Scientist: The target is a RidA family protein from Actinomycetes: MVSTSHNPADTQPPAPGFAHATSATGSRIIHISGQVGTDASGRVVAGGLAAQTTQALLNLGRALEAAGGKAADLVSVRFYVVDWDPSKFEALGAAGAAARVHYEFPETAVTLVGVAALFTPEHLIEIEGVAVAD

The starting nanobody, numbered sequentially along its chain, is: DVQLQASGGGSVQAGGSLRLSCVASQNTSRFFILGWYRQVPGSQRERVALIILDKITYAGSVEGRFTISRDNAKNSIYLQMNNLKPEDSAVYYCRAIAMGDYWGQGTQVTVSS

Predicted structure:
């Protein structure tokens, strides 16, 4: 099921890649727990924020598939980034491009916030999502 | 979708100038990072000049010689390259980053001694 993006005509246009709101019709709501840059062996991947973001996005796609969804079913995403600074968009951009080889996520509603720490000191980013599917 | 079209490359002698242009299919005010990167064959792309929100940064090798600018009304960013050196020869790519990450097709700059 493909979501619909909604952007009020009388507000700031959203940055490319997100919408002010998304809606979808389906029989199931899929909540995806925060995903981190940990590989299948249980190791935090090397390569800093870009590598951890790539792995977290791959893990988000895998969790979505495990719930019977597809990447296109994603309607919202939240990014939690340790010590956020706008220059870190460079790493996130690179990671999104790398993950797109495997999962083509749609335009969604998005929240990005900086945090002081995540569960384990090695984690630099955590990504949660919501999807709607049948 | 966002498309970026880079232009303005060419051949010049050392000490010369070129102005690169990149036209986006959407208003450039909507992006968090706008910038120029360059790549010589066999190497990774390297950062040249970025506008991060409203702040500008340059690679040390080009600071003082290159100027990045933005004209949001024309959906464009520019790279004015002065006092060009042979080591500036590369394919130059523009990039725009928001929640998506978009690259231009590149424009060749060749600086001869």
């Amino acid at each position: 099921m493909v979501s619909t993006s909604h952007n009020p005509a009388d507000t700031q246009p959203p940055a490319p890649g997100f919408a002010h709101a998304t809606s979808a019709t389906g029989s199931r709501i899929i909540h995806i727990s925060g995903q981190v840059g940990t590989d299948a062996s249980g190791r935090v991947v090397a390569g800093g924020l870009a590598a951890q973001t790539t792995q977290a996005l791959l893990n988000l796609g895998r969790a979505l598939e495990a719930a019977g969804g597809k990447a296109a079913d994603l309607v919202s995403v939240r990014f939690y980034v340790v010590d956020w600074d706008p220059s870190k968009f460079e790493a996130l951009g690179a990671a999104g491009a790398a993950a797109r080889v495997h999962y083509e996520f749609p335009e969604t509603a998005v929240t990005l916030v900086g945090v002081a720490a995540l569960f384990t000191p090695e984690h630099l980013i955590e990504i949660e999502g919501v999807a709607v599917a049948d | 979708d966002v498309q970026l079209q880079a232009s303005g490359g060419g051949s010049v002698q050392a000490g010369g100038s070129l102005r690169l242009s990149c036209v986006a299919s959407q208003n450039t005010s909507r992006f968090f990072i706008l910038g120029w990167y360059r790549q010589v064959p066999g190497s990774q792309r390297e950062r040249v000049a970025l506008i991060i929100l409203d702040k500008i940064t340059y690679a040390g090798s080009v600071e003082g010689r290159f100027t990045i600018s933005r004209d949001n009304a024309k959906n464009s960013i520019y790279l004015q390259m002065n006092n060009l050196k042979p080591e500036d020869s590369a394919v130059y790519y523009c990039r725009a980053i928001a929640m998506g990450d978009y690259w231009g097709q590149g424009t060749q700059v060749t600086v001869s001694s």

Colleague: All structures and binding effects here are computed rather than measured, so they may be mistaken.

Scientist: Binder Ile97, in CDR3, rests against target Phe89 and Glu90. What does Ile97→Val do?

Colleague: Predicted binding is about the same, so the starting design remains the running best. Valine keeps Phe89 and loses Glu90, suggesting that the extra methyl group contributes little here.

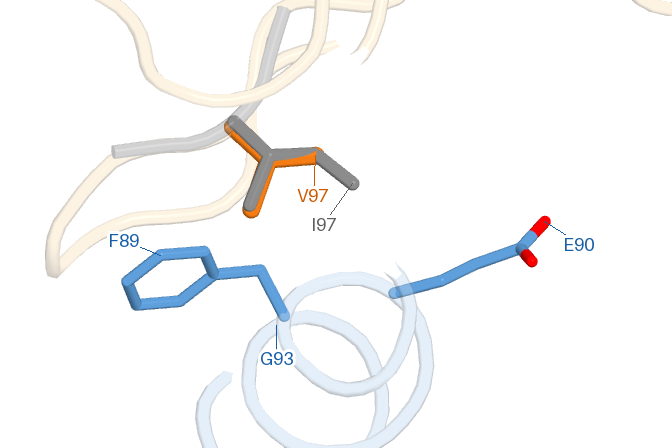
Ile97→Val beside target Phe89, Glu90 and Gly93, with the old side chain gray, the new one orange and target residues blue. Each close-up shows one of several predicted models, with close polar atoms joined by dashes; a bond that most other predictions lack is treated as absent in the text.

Scientist: Binder Asp101, also in CDR3, touches target Gly93 and hydrogen-bonds to the Ala94 backbone. What about Asp101→Ile?

Colleague: That variant is a poorer predicted binder. Isoleucine touches both residues, but its side chain cannot hydrogen-bond. Binder Arg47 also loses its salt bridge to target Glu90, and binder Met99 its backbone bond to target Pro16, so the cost may be spread across the interface.

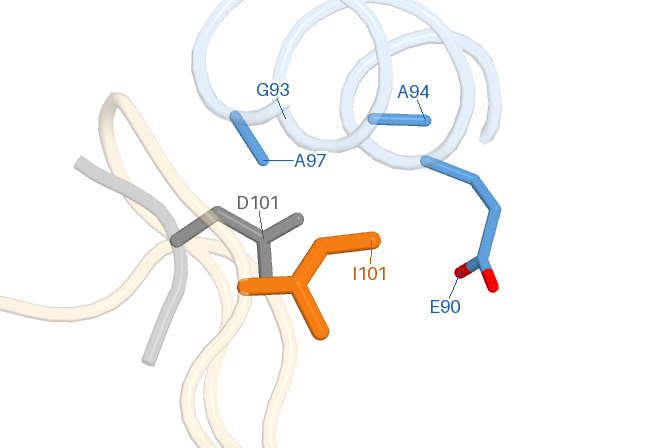
Asp101→Ile with target Glu90, Gly93, Ala94 and Ala97.

Scientist: In CDR1, binder Phe32 contacts target Ala15 and Phe89. Binder Met99, besides bonding to Pro16, lies against target Gly17, Phe18, Phe79 and Val110. How do Phe32→Tyr and Met99→Phe fare together?

Colleague: Predicted binding is stronger, and both enter the running best. The old contacts persist, and Phe99 adds target Phe89 and Leu112. Its ring plausibly fills this hydrophobic patch more fully, though either substitution could be responsible.

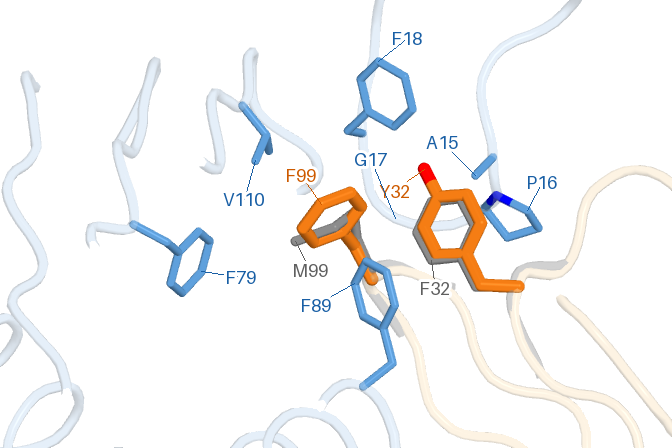
Phe32→Tyr and Met99→Phe with target Ala15, Phe18, Phe79, Phe89 and Val110.

Scientist: Binder Arg30 and Phe31 both lean on target Pro16, and Arg30 hydrogen-bonds to the Pro14 backbone. What follows from Arg30→Lys with Phe31→Gly?

Colleague: This is a far poorer predicted binder. No reliable bound arrangement emerges, so its contacts are unknown. Shortening one side chain and removing the other may loosen CDR1's hold on the target loop.

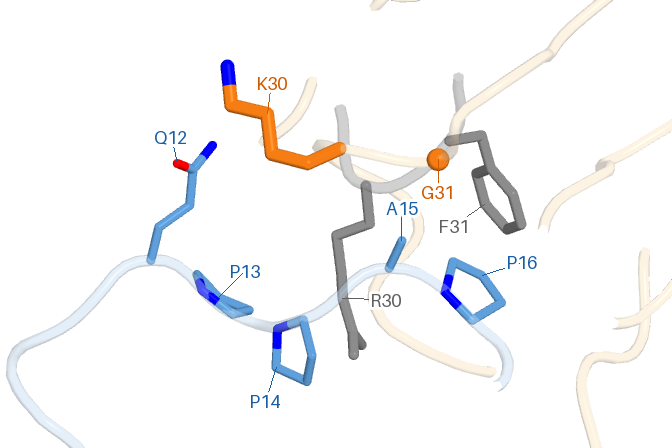
Arg30→Lys and Phe31→Gly beside the target loop from Gln12 to Pro16.

Scientist: And Arg30→Phe alone, replacing that partner of target Pro14 and Pro16?

Colleague: Predicted binding is weaker, so arginine stays. The ring meets target Pro13 and Pro16, but that packing apparently cannot repay the lost hydrogen bond.

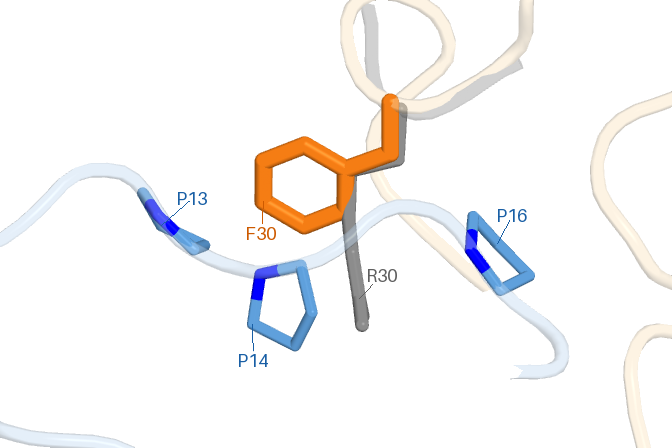
Arg30→Phe with target Pro13, Pro14 and Pro16.

Scientist: Binder Tyr32 touches target Ala15 and Phe89, while binder Ala98 touches Ala15 and Pro16. What about Tyr32→Phe with Ala98→Gly?

Colleague: The pair makes a poorer predicted binder. Phe32 keeps the same partners, whereas Gly98 only grazes Ala15, Pro16 and Phe89. The missing hydroxyl, the missing methyl or both could matter.

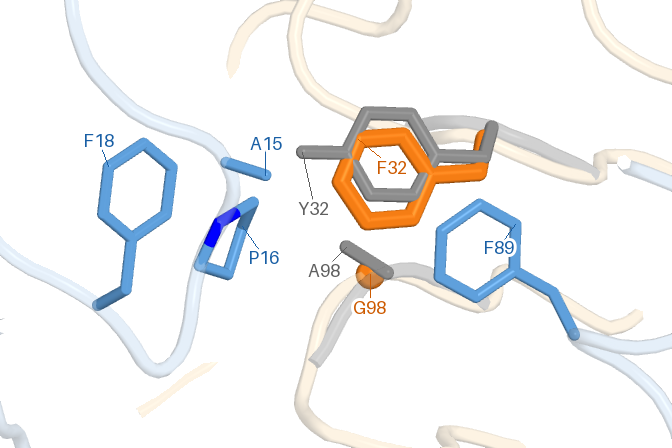
Tyr32→Phe and Ala98→Gly with target Ala15, Pro16, Phe18 and Phe89.

Scientist: Binder Ile33, in CDR1, sits against Ser87, Phe89 and Glu90 in a helical part of the target. How does Ile33→Leu do?

Colleague: It gives weaker predicted binding. Leucine retains only Glu90, and binder Phe99 also loses touch with Phe89. Since the two side chains are the same size, their branching probably decides the fit.

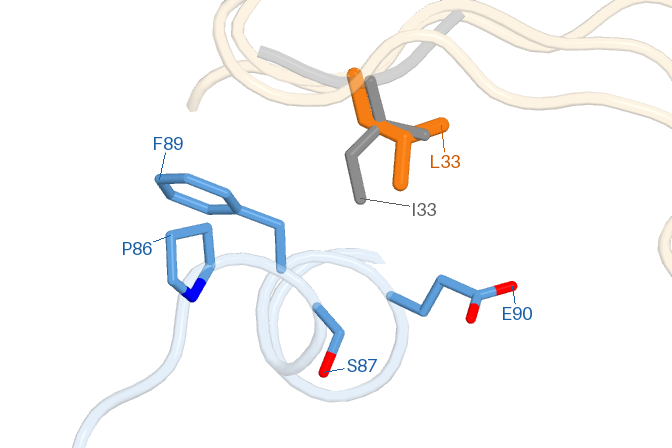
Ile33→Leu with target Pro86, Ser87, Phe89 and Glu90.

Scientist: Back at binder Asp101, with its contacts to target Gly93 and Ala94, what does Asp101→Arg do?

Colleague: The variant is a poorer predicted binder. Arginine keeps only Gly93, and hydrogen bonds from binder Arg95 and Phe99 to the target backbone disappear. A long, positive side chain may unsettle CDR3.

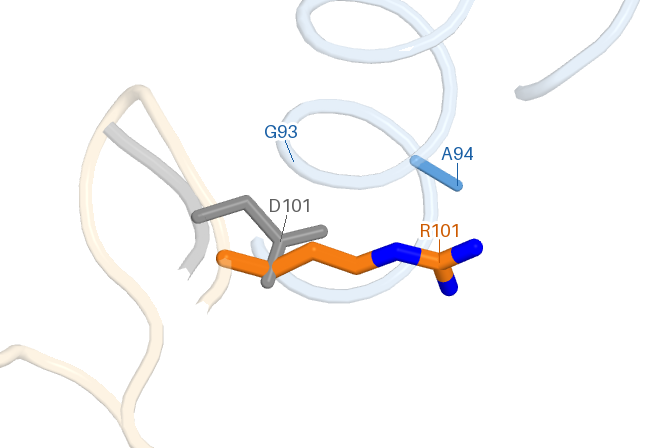
Asp101→Arg with target Gly93 and Ala94.

Scientist: And Asp101→Asn, facing the same target residues?

Colleague: Predicted binding is weaker here too, so aspartate stays. Asparagine touches Gly93 but misses the Ala94 bond despite its similar size. That points to aspartate's charge or bonding pattern as the useful feature.

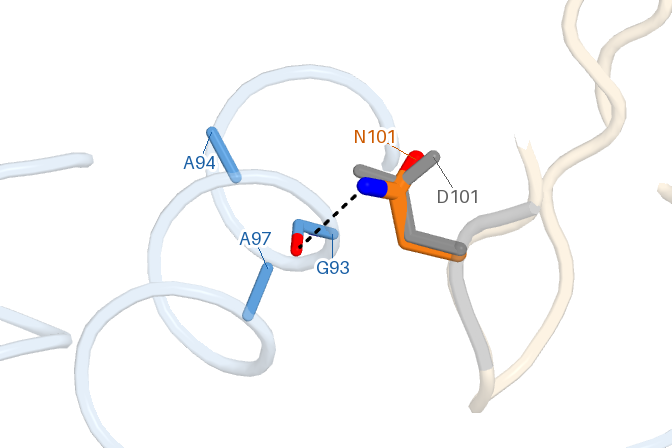
Asp101→Asn with target Gly93, Ala94 and Ala97.

Scientist: What about Ala98→Gly by itself, where the binder's alanine meets target Ala15 and Pro16?

Colleague: Predicted binding is essentially unchanged, and the running best keeps alanine. Glycine just brushes target Ala15, Pro16 and Phe89, so the methyl seems dispensable. This suggests that the earlier pair suffers from losing the Tyr32 hydroxyl, although the contacts do not show why.

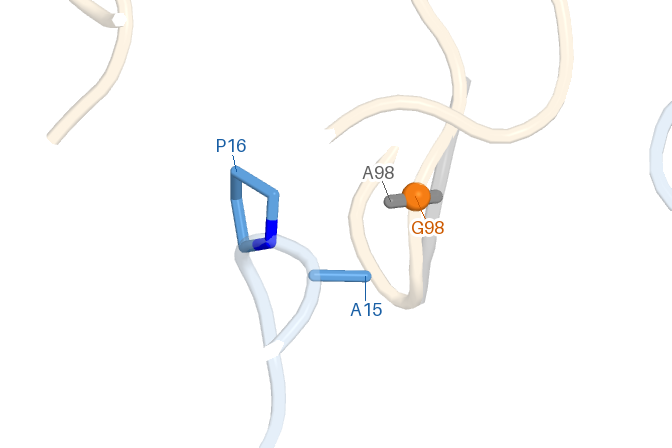
Ala98→Gly with target Ala15 and Pro16.

Scientist: Binder Tyr32 contacts target Ala15 and Phe89, and binder Phe99 covers the hydrophobic patch while bonding to target Pro16. How do Tyr32→Arg and Phe99→Leu fare?

Colleague: Predicted binding is much weaker. Arg32 keeps only Phe89. Leu99 holds target Gly17, Phe18 and Val110 but loses Phe79, Phe89, Leu112 and the Pro16 bond. This nonpolar surface probably suits aromatic rings better, though the two effects cannot be separated.

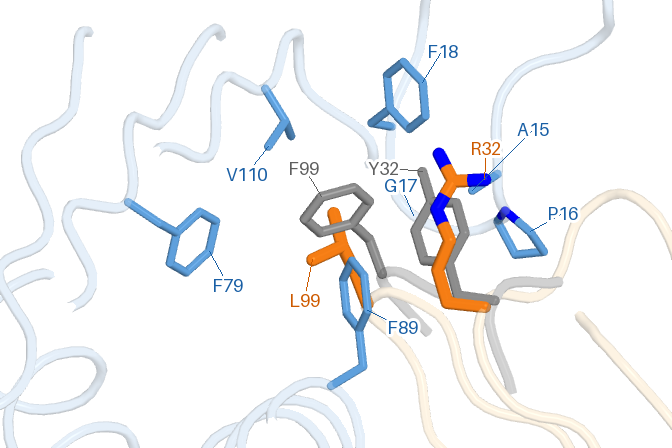
Tyr32→Arg and Phe99→Leu with target Ala15, Phe18, Phe79, Phe89 and Val110.

Scientist: Binder Gly100, in CDR3, makes a backbone hydrogen bond with target Pro16. What happens with Gly100→Leu?

Colleague: It is a better predicted binder and becomes the running best. Leucine reaches Gly96 and Arg100 on the target helix, and binder Asp101 gains a backbone bond to target Gly93. Binder positions 99 and 100 lose their Pro16 bonds, and some packing on target Ala15 and Gly17 goes too. Closer engagement with the helix seems to outweigh those losses.

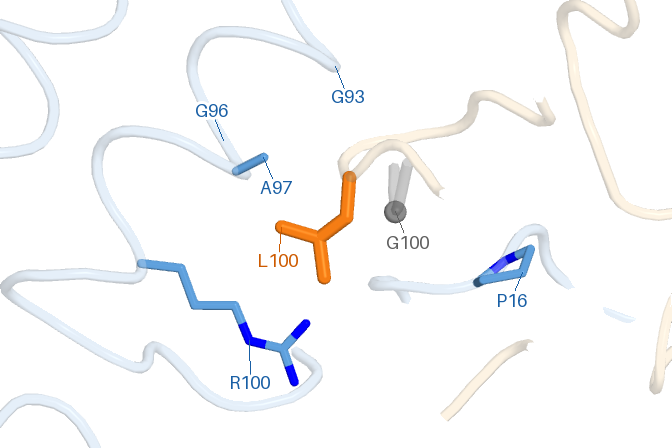
Gly100→Leu with target Pro16, Gly93, Gly96 and Arg100.

Scientist: Binder Ile33 still meets target Ser87, Phe89 and Glu90, and binder Phe99 now meets Phe18, Phe79, Phe89 and Val110. What about Ile33→Leu with Phe99→Gly?

Colleague: Together they weaken predicted binding. Leu33 keeps only Glu90, while Gly99 regains the Pro16 backbone bond but leaves the patch uncovered. Lost hydrophobic packing is a likely cause, but Ile33→Leu is already unfavorable alone, so glycine's share is unclear.

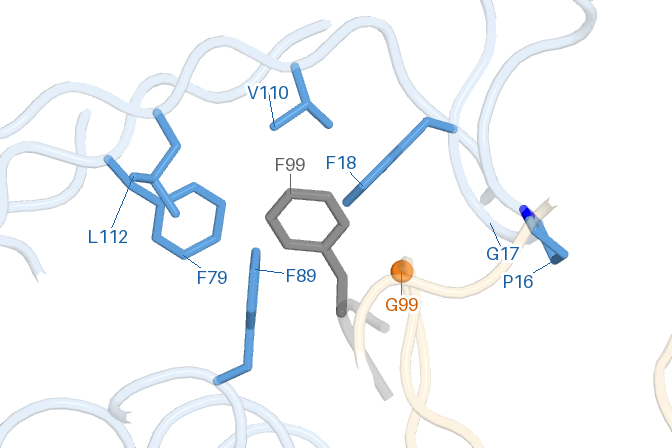
Phe99→Gly with target Pro16, Phe18, Phe79, Phe89 and Val110.

Scientist: Binder Asp101 now hydrogen-bonds to the backbones of both target Gly93 and Ala94. How does Asp101→Val do?

Colleague: The result is a far poorer predicted binder. Valine touches Gly93 but makes neither bond, and binder Tyr37, Arg47 and Arg95 each lose a contact with target Glu90. CDR3 gains contacts with target Ala15 and Pro16, suggesting an unhelpful shift from the helix toward the loop.

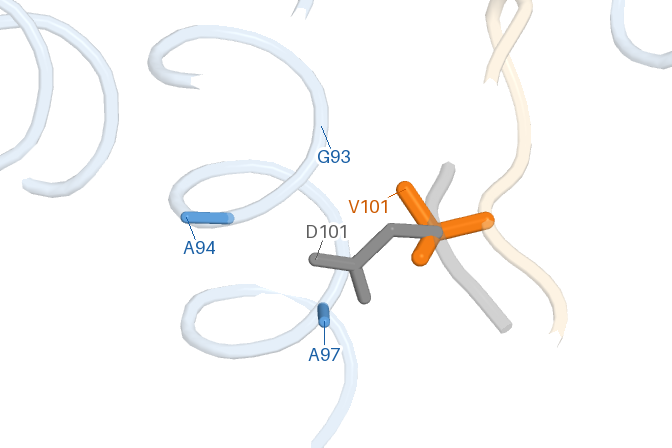
Asp101→Val with target Gly93, Ala94 and Ala97.

Scientist: Binder Ile97 still lies against target Phe89 and Glu90. What does Ile97→Val do in the present running best?

Colleague: Now predicted binding is stronger, and the substitution is kept. Valine again touches only Phe89, and binder Tyr37 stops packing against Glu90 while keeping its hydrogen bond. The contacts do not explain the gain; perhaps the altered CDR3 accommodates a smaller residue more comfortably.

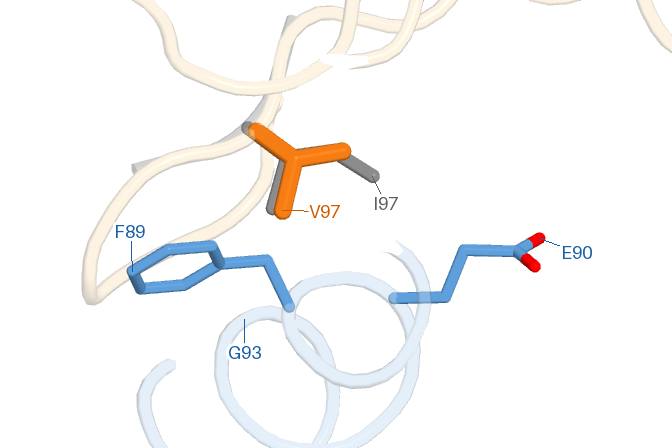
Ile97→Val with target Phe89, Glu90 and Gly93.

Scientist: Which design is best overall?

Colleague: The one carrying Phe32→Tyr, Ile97→Val, Met99→Phe and Gly100→Leu. It is a far better predicted binder than the start, with a confidently modelled interface: DVQLQASGGGSVQAGGSLRLSCVASQNTSRFYILGWYRQVPGSQRERVALIILDKITYAGSVEGRFTISRDNAKNSIYLQMNNLKPEDSAVYYCRAVAFLDYWGQGTQVTVSS

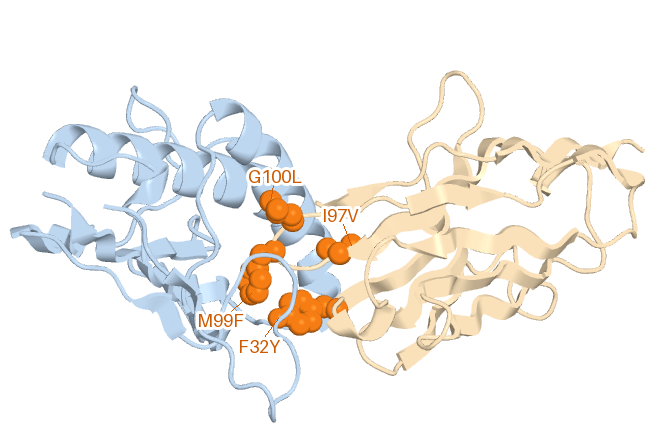
The final complex, with the target pale blue, the binder pale orange and the substituted side chains as orange spheres.

Scientist: So what does this target want from a binder?

Colleague: The predictions favor aromatic residues at binder positions 32 and 99, with tyrosine against target Ala15 and Phe89, and phenylalanine on Phe18, Phe79, Phe89 and Val110. Along the helical surface, they favor closely fitted aliphatic side chains, namely binder Ile33, Val97 and Leu100, although valine helps only once the other substitutions are present.

Among polar contacts, they favor binder Asp101 beside target Gly93, and binder Arg30 bonding to target Pro14, with neighboring Phe31 on target Pro16. Binder Tyr37, Arg47 and Arg95 surround target Glu90, and binder Ile52 and Leu53 cover target Pro86, though no variant changes those positions.

The predictions argue against replacing Asp101 with hydrophobic, positive or even similar neutral residues, changing the branching at 33, giving up both rings at 32 and 99, or stripping CDR1 of its contacts with the proline-rich loop.